# Reviewing a nanobody against Enterobacter FliT

The surface under review on the Enterobacter flagellar protein FliT consists of two helical stretches and the loop that joins them. It mixes hydrophobic side chains with acidic and basic ones. The binder is a nanobody of 123 residues.

Target sequence: MADKLTRQIALMLQSNERLQQLADEEAWEYFNEEVAAYARGMQALCEFNLSPLAEDVRAQLAQLLAQDERLRQRMSVRLGHLSNNISALLKSNASAQAYHTV

Starting nanobody: QVQLQESGGGLVQAGGSLRLSCAASGRTSSIDIMGWFRQAPGKEREFVTAIFVRLGMANYADSVKGRFTISRDNAKNTAYLQMNSLKPEDTAVYYCAGLDLRKPNPTGTWDYWGQGTQVTVSS

Modelled complex:
């Protein structure tokens, strides 16, 4: 049980780091493919029993939640840029309806 | 520094519904996970459900999946437990609990606990 949770947290930290790198590279198509797996992995994390938690597991989970918040903030900024672009396009051409995942 | 207060318990017929509330006060921004435990007479306290506060994702014990739903109102710092299709075996004292993952925790248990609210399901 604890070994499985520890491995899941490590996988999610690794996946988060890849997503941060893909965002840095502006490789958004690959980012969108990877983020789906990341979201599924975060959901799977919710299936673990979180009581009791060893001190080192608590620290790893806290790190993951902090990195997840940073990633979600980066995604929010990206979506804001896309929304602004769509708003400007809609003002100039009412038929433009294209959206991206991020 | 965090206080948790449950409400909404009571007596209900089998098949009925109840909604429990857990109001958090104090330094509530430190709470990473909120959840519910229950303790029936003569039994050990058991996990019911939890929600990751910022993610909004929830975890459920197998015995309550599909019947119970946890949610949170961020503006009120309040977690809710909607309990549907209640069974006599759901009779217990329900405790709200909170985890602050950044806080040292030598006991390994959850960091904050409410006083509990009684739920009784009659057959």
């Amino acid at each position: 049980m604890a070994d499985k949770l520890t491995r899941q947290i490590a996988l999610m930290l690794q996946s988060n780091e890849r997503l941060q790198q893909l965002a840095d590279e502006e490789a958004w198509e690959y980012f969108n493919e990877e983020v789906a797996a990341y979201a599924r992995g975060m959901q799977a994390l919710c299936e673990f029993n979180l009581s009791p938690l060893a001190e080192d597991v608590r620290a790893q989970l806290a790190q993951l939640l902090a990195q997840d918040e940073r990633l979600r903030q980066r995604m929010s900024v990206r979506l804001g840029h896309l929304s602004n672009n769509i708003s400007a396009l809609l003002k100039s051409n009412a038929s433009a309806q294209a959206y991206h995942t991020v | 520094q965090v206080q948790l207060q449950e409400s909404g318990g009571g007596l209900v017929q089998a098949g009925g519904s109840l909604r429990l509330s857990c109001a958090a006060s104090g330094r509530t921004s430190s709470i990473d996970i909120m959840g519910w435990f229950r303790q029936a007479p003569g039994k050990e306290r058991e996990f019911v459900t939890a929600i990751f506060v910022r993610l909004g994702m929830a975890n459920y014990a197998d015995s309550v999946k599909g019947r119970f739903t946890i949610s949170r109102d961020n503006a009120k710092n309040t977690a809710y437990l909607q309990m549907n299709s209640l069974k006599p075996e759901d009779t217990a004292v329900y405790y709200c609990a909170g985890l602050d993952l950044r806080k040292p925790n030598p006991t390994g248990t959850w960091d904050y606990w409410g006083q509990g609210t009684q739920v009784t399901v009659s057959s």

Every structure and every effect on binding described here comes from computation, with no experiment behind it. Numbering runs sequentially along each chain and follows no antibody scheme. Each step mutates the template, meaning the best design up to that point.

## The nanobody's CDR loops

Step 1 makes I33L/N59D/L101I, one mutation in each CDR. The starting nanobody cannot be placed reliably on FliT, so the old residues have no known partners. The interface after these mutations is predicted to be less stable. The variant's placement is just as uncertain, leaving no contacts to explain the result.

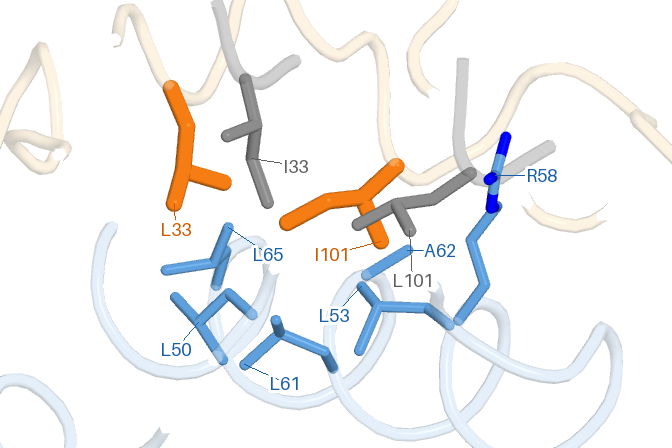
Binder L101I and I33L with target L50, L53, R58 and L61; in the close-ups, old side chains are gray, new ones orange and target residues blue. Only one of the repeated predictions is pictured each time, with dashes for its possible hydrogen bonds; the text counts only contacts that most of the models share.

Step 2 pairs R54I in CDR2 with D111E in CDR3, again at positions without established contacts. Predicted affinity is flagged as down. One mutation removes a positive charge and the other lengthens an acid, but without a trustworthy complex neither can be blamed.

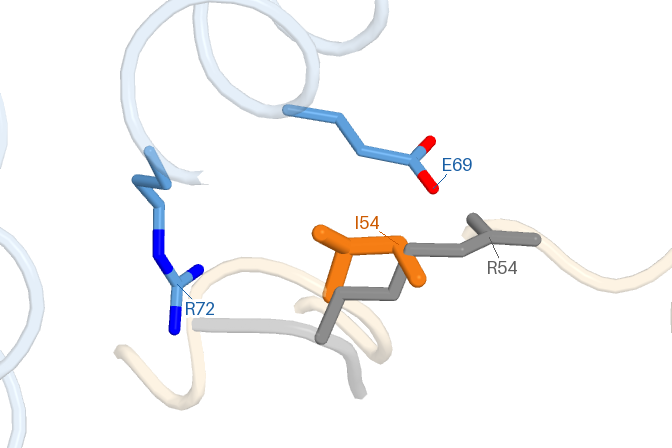
Binder R54I with target E69 and R72.

Step 3, R54Y/L55Y, puts adjacent tyrosines into CDR2, where the old residues' partners are unknown. In silico, affinity declines relative to the template. Tyrosines are common at antibody interfaces, but this pair yields no dependable binding mode.

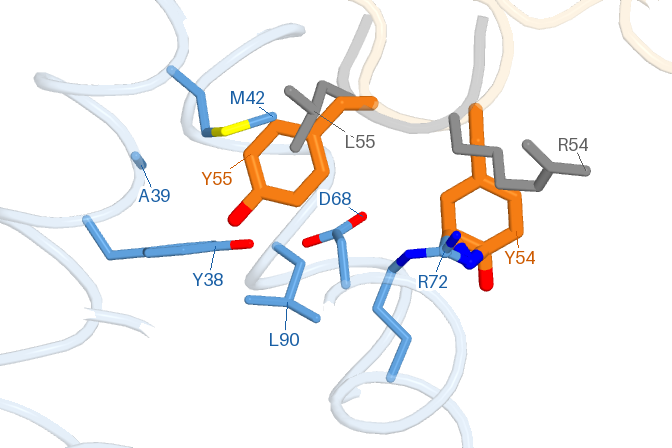
Binder L55Y and R54Y with target M42, D68 and R72, the old binder overlaid on the new pose.

Step 4 makes N59Y/D111S, replacing an amide in CDR2 and an acid in CDR3, neither with an assignable contact. The pair seems to hurt predicted binding. The complex remains unresolved and offers no structural reason.

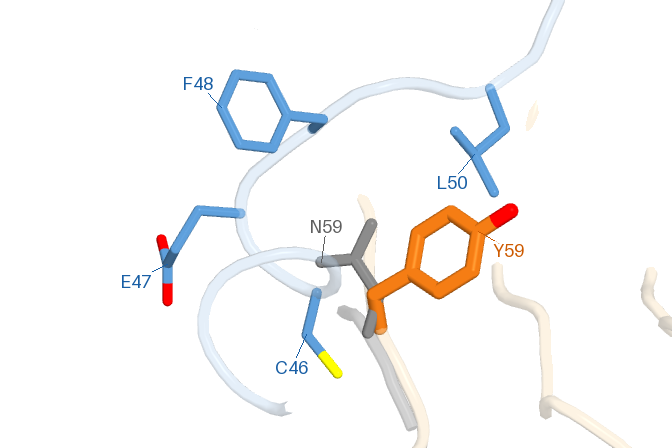
Binder N59Y with target C46, E47, F48 and L50.

Step 5 makes M57L/L99I, conservative hydrophobic swaps in CDR2 and CDR3 of the still unplaced nanobody. Against the template, the predicted advantage goes to the variant by a wide margin, and it becomes the new template.

A credible complex now appears. Binder L57 rests against target M42 and Q43, while binder I99 only grazes target L50 and R58. Leucine is less flexible than methionine and may settle more readily on the helix, while the β-branched isoleucine may steady the base of CDR3. Their contributions cannot be separated.

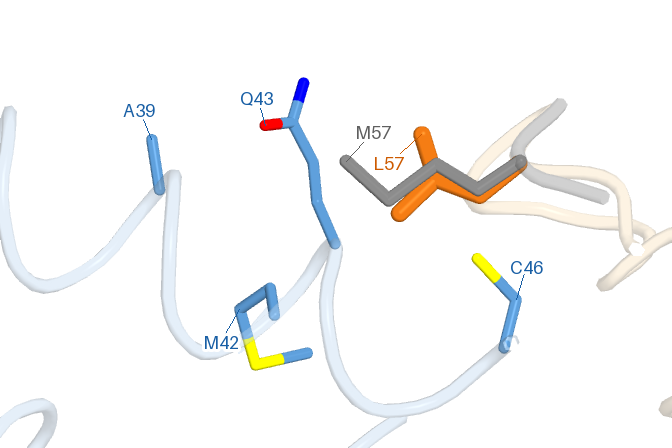
Binder M57L with target A39, M42, Q43 and C46.

## CDR3 and target E55

Step 6 makes P104R, where the binder's proline only brushes target E55. Predicted binding improves, and the mutation is carried forward.

Binder R104 forms a salt bridge with E55. Binder G108 trades a hydrogen bond to target S51 for a backbone-to-backbone bond with target L53, and binder W110 gains one to the backbone of target L50. Binder L55 loses its packing against target D68. The new charge pair is the likeliest source of the gain, although removing proline may also let CDR3 fit the target loop better.

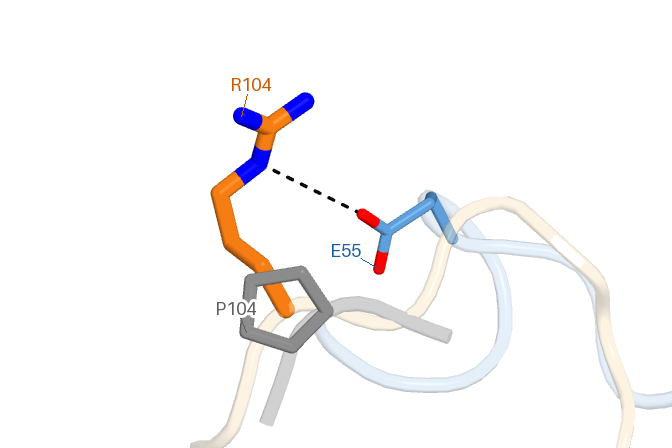
Binder P104R with target E55.

## The hydrophobic patch and the loop beside it

Step 7 makes F52P/A58M/D111E. In the template, binder F52 lies against a patch formed by target L45, C46, L50, L61 and L65. Binder A58 lightly touches target C46, and binder D111 forms a salt bridge with target R58. The mutated interface is predicted to be far less stable.

The new proline retains only target L65, the methionine finds no lasting partner, and the glutamate keeps the salt bridge. The nanobody shifts, bringing its framework F47 onto target N49, L50 and S51, while binder N59 lets go of target C46. Losing the aromatic ring is a plausible cause, though it is not tested alone.

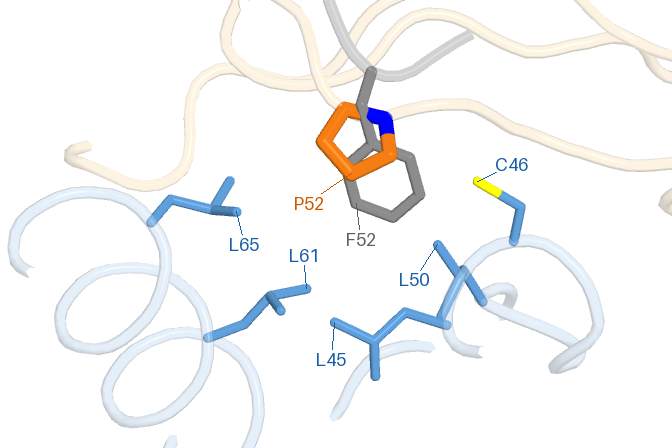
Binder F52P with target L45, C46, L50, L61 and L65.

Step 8 makes I33V/N105H/W110F. Binder I33 leans on target L50, binder W110 hydrogen-bonds to that residue's backbone, and binder N105 has a backbone hydrogen bond with target E55. The affinity prediction comes back sharply down.

The variant can no longer be placed with confidence. Valine has less reach than isoleucine and phenylalanine lacks tryptophan's hydrogen-bond donor, so the hold on L50 may weaken from both sides. The histidine may contribute too.

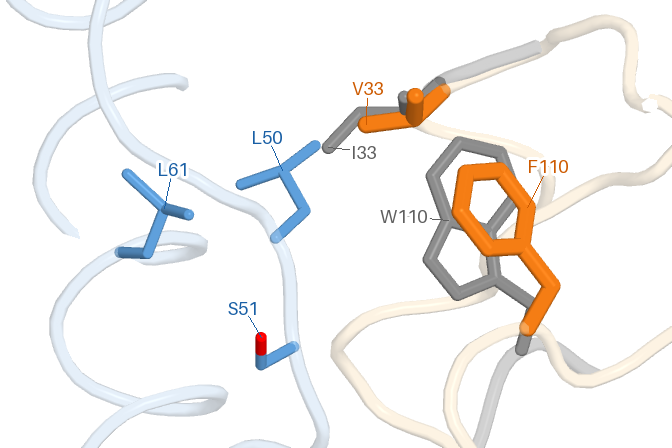
Binder W110F and I33V with target L50, S51 and L61.

Step 9, F52I/G108L, replaces the phenylalanine on the hydrophobic patch and the glycine whose backbone pairs with target L53. Computed affinity falls far below the template's.

Binder I52 reaches only target L50 and L65. Binder L108 contacts target A54 instead of bonding to L53, and the bond from binder W110 to L50 disappears. Isoleucine probably covers too little of the patch, and leucine may obstruct the close backbone approach that glycine allows.

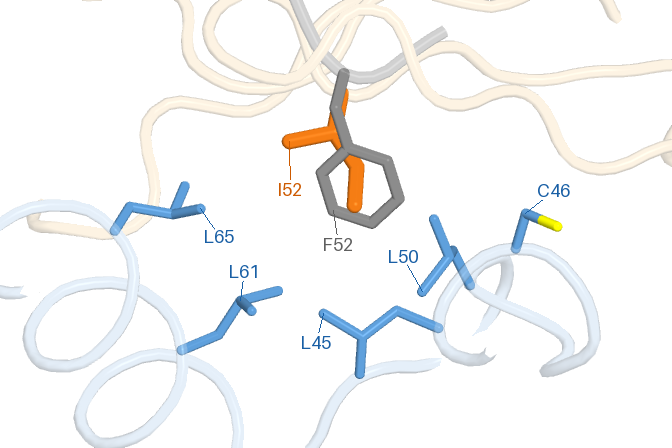
Binder F52I with target L45, C46, L50, L61 and L65.

## The helix carrying target E55, R58 and E69

Step 10 makes I33Y/R54E/D100S. Binder I33 contacts target L50, binder R54 forms a salt bridge with target E69, and binder D100 has a backbone hydrogen bond to target R58. The combination seems to hurt predicted binding severely.

No reliable complex survives. Reversing the charge at binder position 54 would set one acid against another, and tyrosine may crowd L50, but both explanations are inferred from the template.

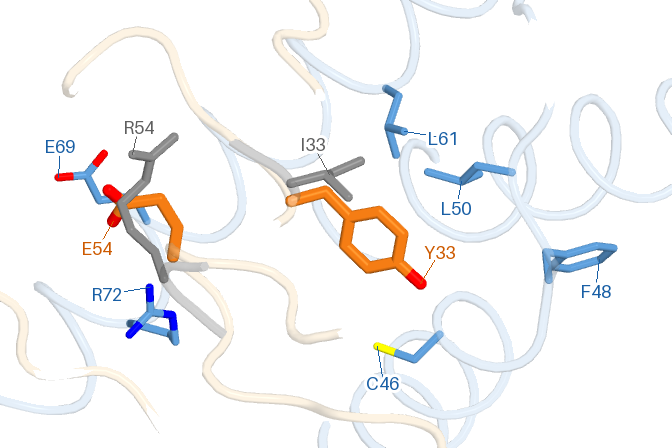
Binder R54E and I33Y with target C46, L50, E69 and R72.

Step 11 makes N105F alone, at the binder residue with a backbone hydrogen bond to target E55. In the modelled comparison, the template has the advantage.

The phenylalanine makes no persistent contact with FliT. Binder L57 picks up target C46, but binder F52 loses target L45 and binder G108 loses its bond to target L53. These scattered changes suggest that the asparagine helps shape CDR3 and so affects how the whole nanobody sits.

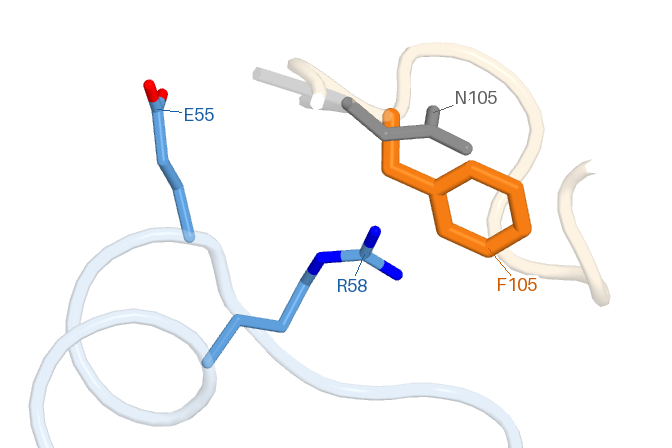
Binder N105F with target E55 and R58.

Step 12 makes F52T/N105G/P106T. Binder F52 covers the hydrophobic patch, while binder N105 bonds to target E55 and binder P106 skims it. Predicted binding worsens greatly.

The binding mode becomes uncertain. Threonine is a small, polar substitute for the ring, and adding glycine while removing proline probably loosens CDR3. Either could account for the loss.

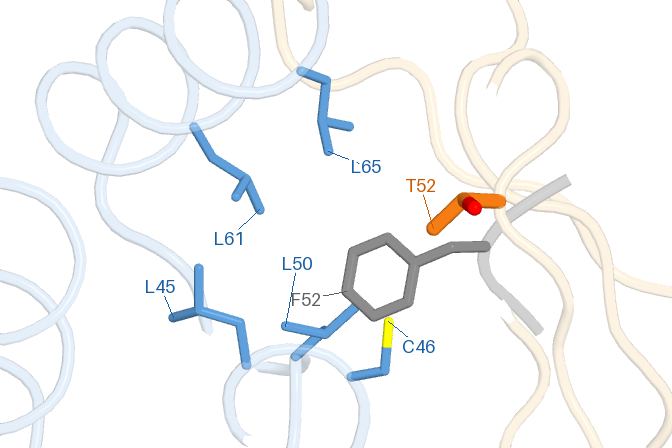
Binder F52T with target L45, C46, L50, L61 and L65.

Step 13 tests N105H by itself, again at the backbone contact with target E55. The resulting interface is modelled as less stable.

Binder H105 keeps that hydrogen bond, so the contacts do not explain the decline. Taken with N105F, the result suggests that a ring suits this position less well than the compact asparagine. The milder loss here also implies that histidine alone does not account for step 8.

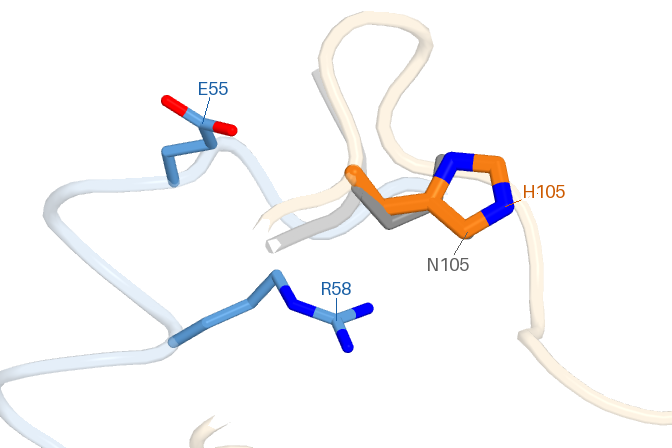
Binder N105H with target E55 and R58.

Step 14 makes I99H/R102H. Both old residues sit at the edge of contact, binder I99 near target L50, L53 and R58, and binder R102 near target A62 and A66. Predicted affinity is marked steeply down.

Yet binder H99 hydrogen-bonds to R58 and the L50 backbone and rests on L53, while binder H102 lies against A62. Binder L57 gains target C46 and binder N105 gains R58, although binder W110 loses its bond to L50. The contacts do not readily explain so large a drop. Burying polar histidine beside leucines may cost more than the new bonds repay.

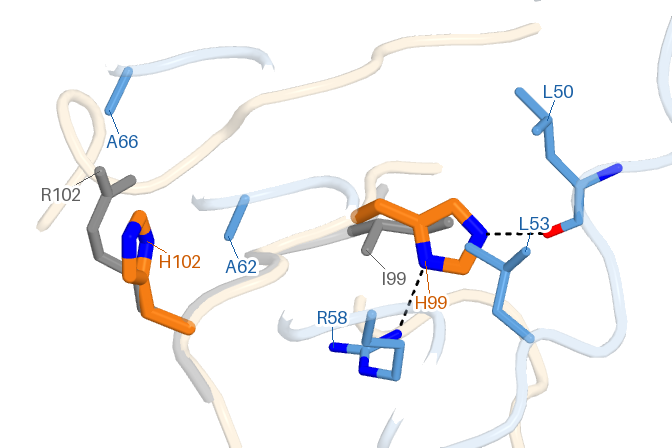
Binder I99H and R102H with target L50, L53, R58, A62 and A66.

## The edges of the interface and target R58

Step 15 makes R54T/R104P/G108Y. The binder's two arginines form salt bridges with target E69 and E55 respectively, and its glycine pairs with the backbone of target L53. In silico, affinity declines heavily.

Neither the threonine nor the proline keeps a regular partner, and the tyrosine merely grazes target P52. Binder F52 also loses target L45, and binder N59 its bond to the backbone of target C46. Step 6 already favors arginine over proline at position 104, and the other mutations probably deepen the loss.

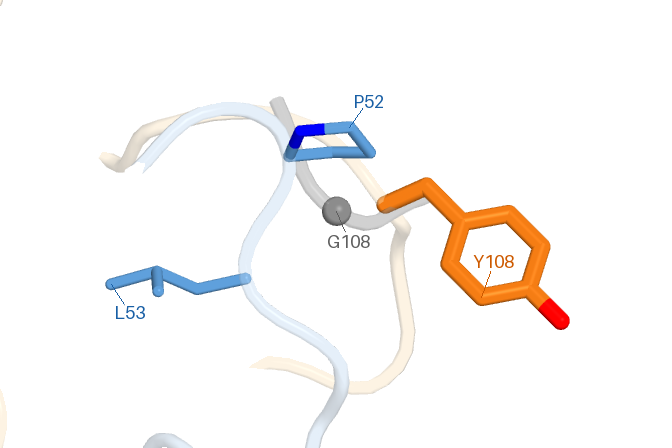
Binder G108Y with target P52 and L53.

Step 16 makes D111M alone, replacing the binder's salt-bridge partner for target R58. This seems to do major harm to predicted binding.

The nanobody loses its well-defined position on FliT. Methionine cannot balance the arginine's charge, which suggests that this salt bridge anchors CDR3.

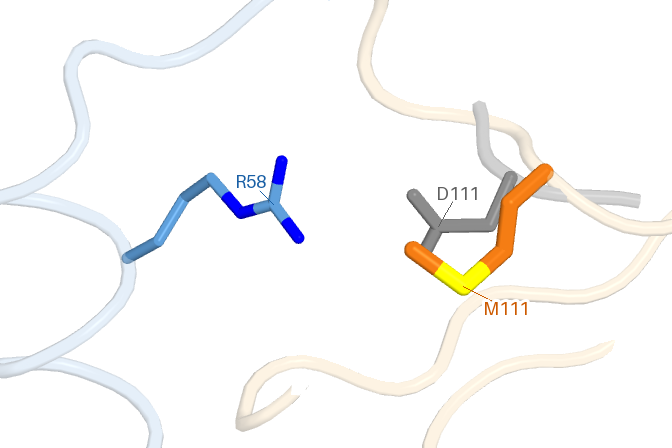
Binder D111M with target R58.

Step 17 makes L55P/K103I/W110Y. Binder L55 has only glancing contact with target M42, L65, D68 and R72. Binder K103 bonds through its backbone to target R58, and binder W110 bonds to the backbone of target L50. The predicted advantage goes to the variant, which becomes the template.

Binder P55 sits against R72, I103 keeps the backbone bond to R58, and Y110 rests on target S51 in place of the L50 bond. Binder L57 moves off target Q43 to lie on M42 and C46. Binder A58 gains a backbone hydrogen bond to Q43, while binder N59 loses its bond to C46. Proline may stiffen CDR2, and removing lysine may ease repulsion near R58, but no mutation can be credited individually.

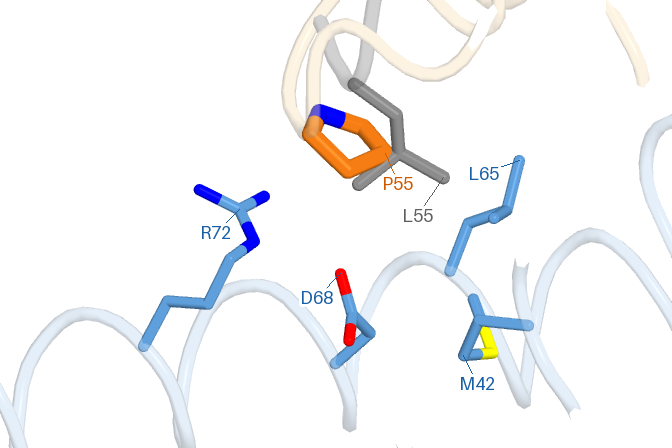
Binder L55P with target M42, L65, D68 and R72.

## The complete interface

The best design overall comes from step 17 and carries L55P/M57L/L99I/K103I/P104R/W110Y. It is predicted to bind far better than the starting nanobody, with a confidently modelled interface.

Final nanobody: QVQLQESGGGLVQAGGSLRLSCAASGRTSSIDIMGWFRQAPGKEREFVTAIFVRPGLANYADSVKGRFTISRDNAKNTAYLQMNSLKPEDTAVYYCAGIDLRIRNPTGTYDYWGQGTQVTVSS

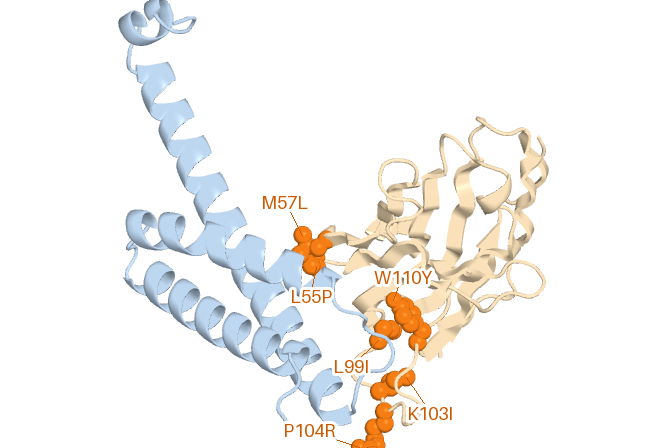
The whole final complex, with FliT pale blue, the nanobody pale orange and side chains that differ from the start as orange spheres.

## What FliT wants from a binder

The predictions favor a broad aromatic side chain at binder position 52, covering target L45, C46, L50 and L65. Every smaller replacement fares much worse, though always alongside other mutations. Binder L57 extends the hydrophobic contact to target M42, and binder L101 lies against target R58, L61 and A62. Isoleucine is the preferred residue among those tried at binder position 99.

They also favor complementary charges. The clearest case is an acid at binder position 111 facing target R58, which also takes backbone hydrogen bonds from binder D100 and I103. Binder R54 pairs with target E69. Arginine at binder position 104 helps when introduced, although its bridge to target E55 is not among the final model's main contacts.

Along the target loop, the models favor glycine at binder position 108 for backbone pairing with target L53, and accept tyrosine at 110 against target S51. The changes to avoid are losing the acid at binder position 111 and putting phenylalanine or histidine at 105. On less direct evidence, the predictions also disfavor shrinking position 52, removing the positive charge at 54 and adding bulk at 108.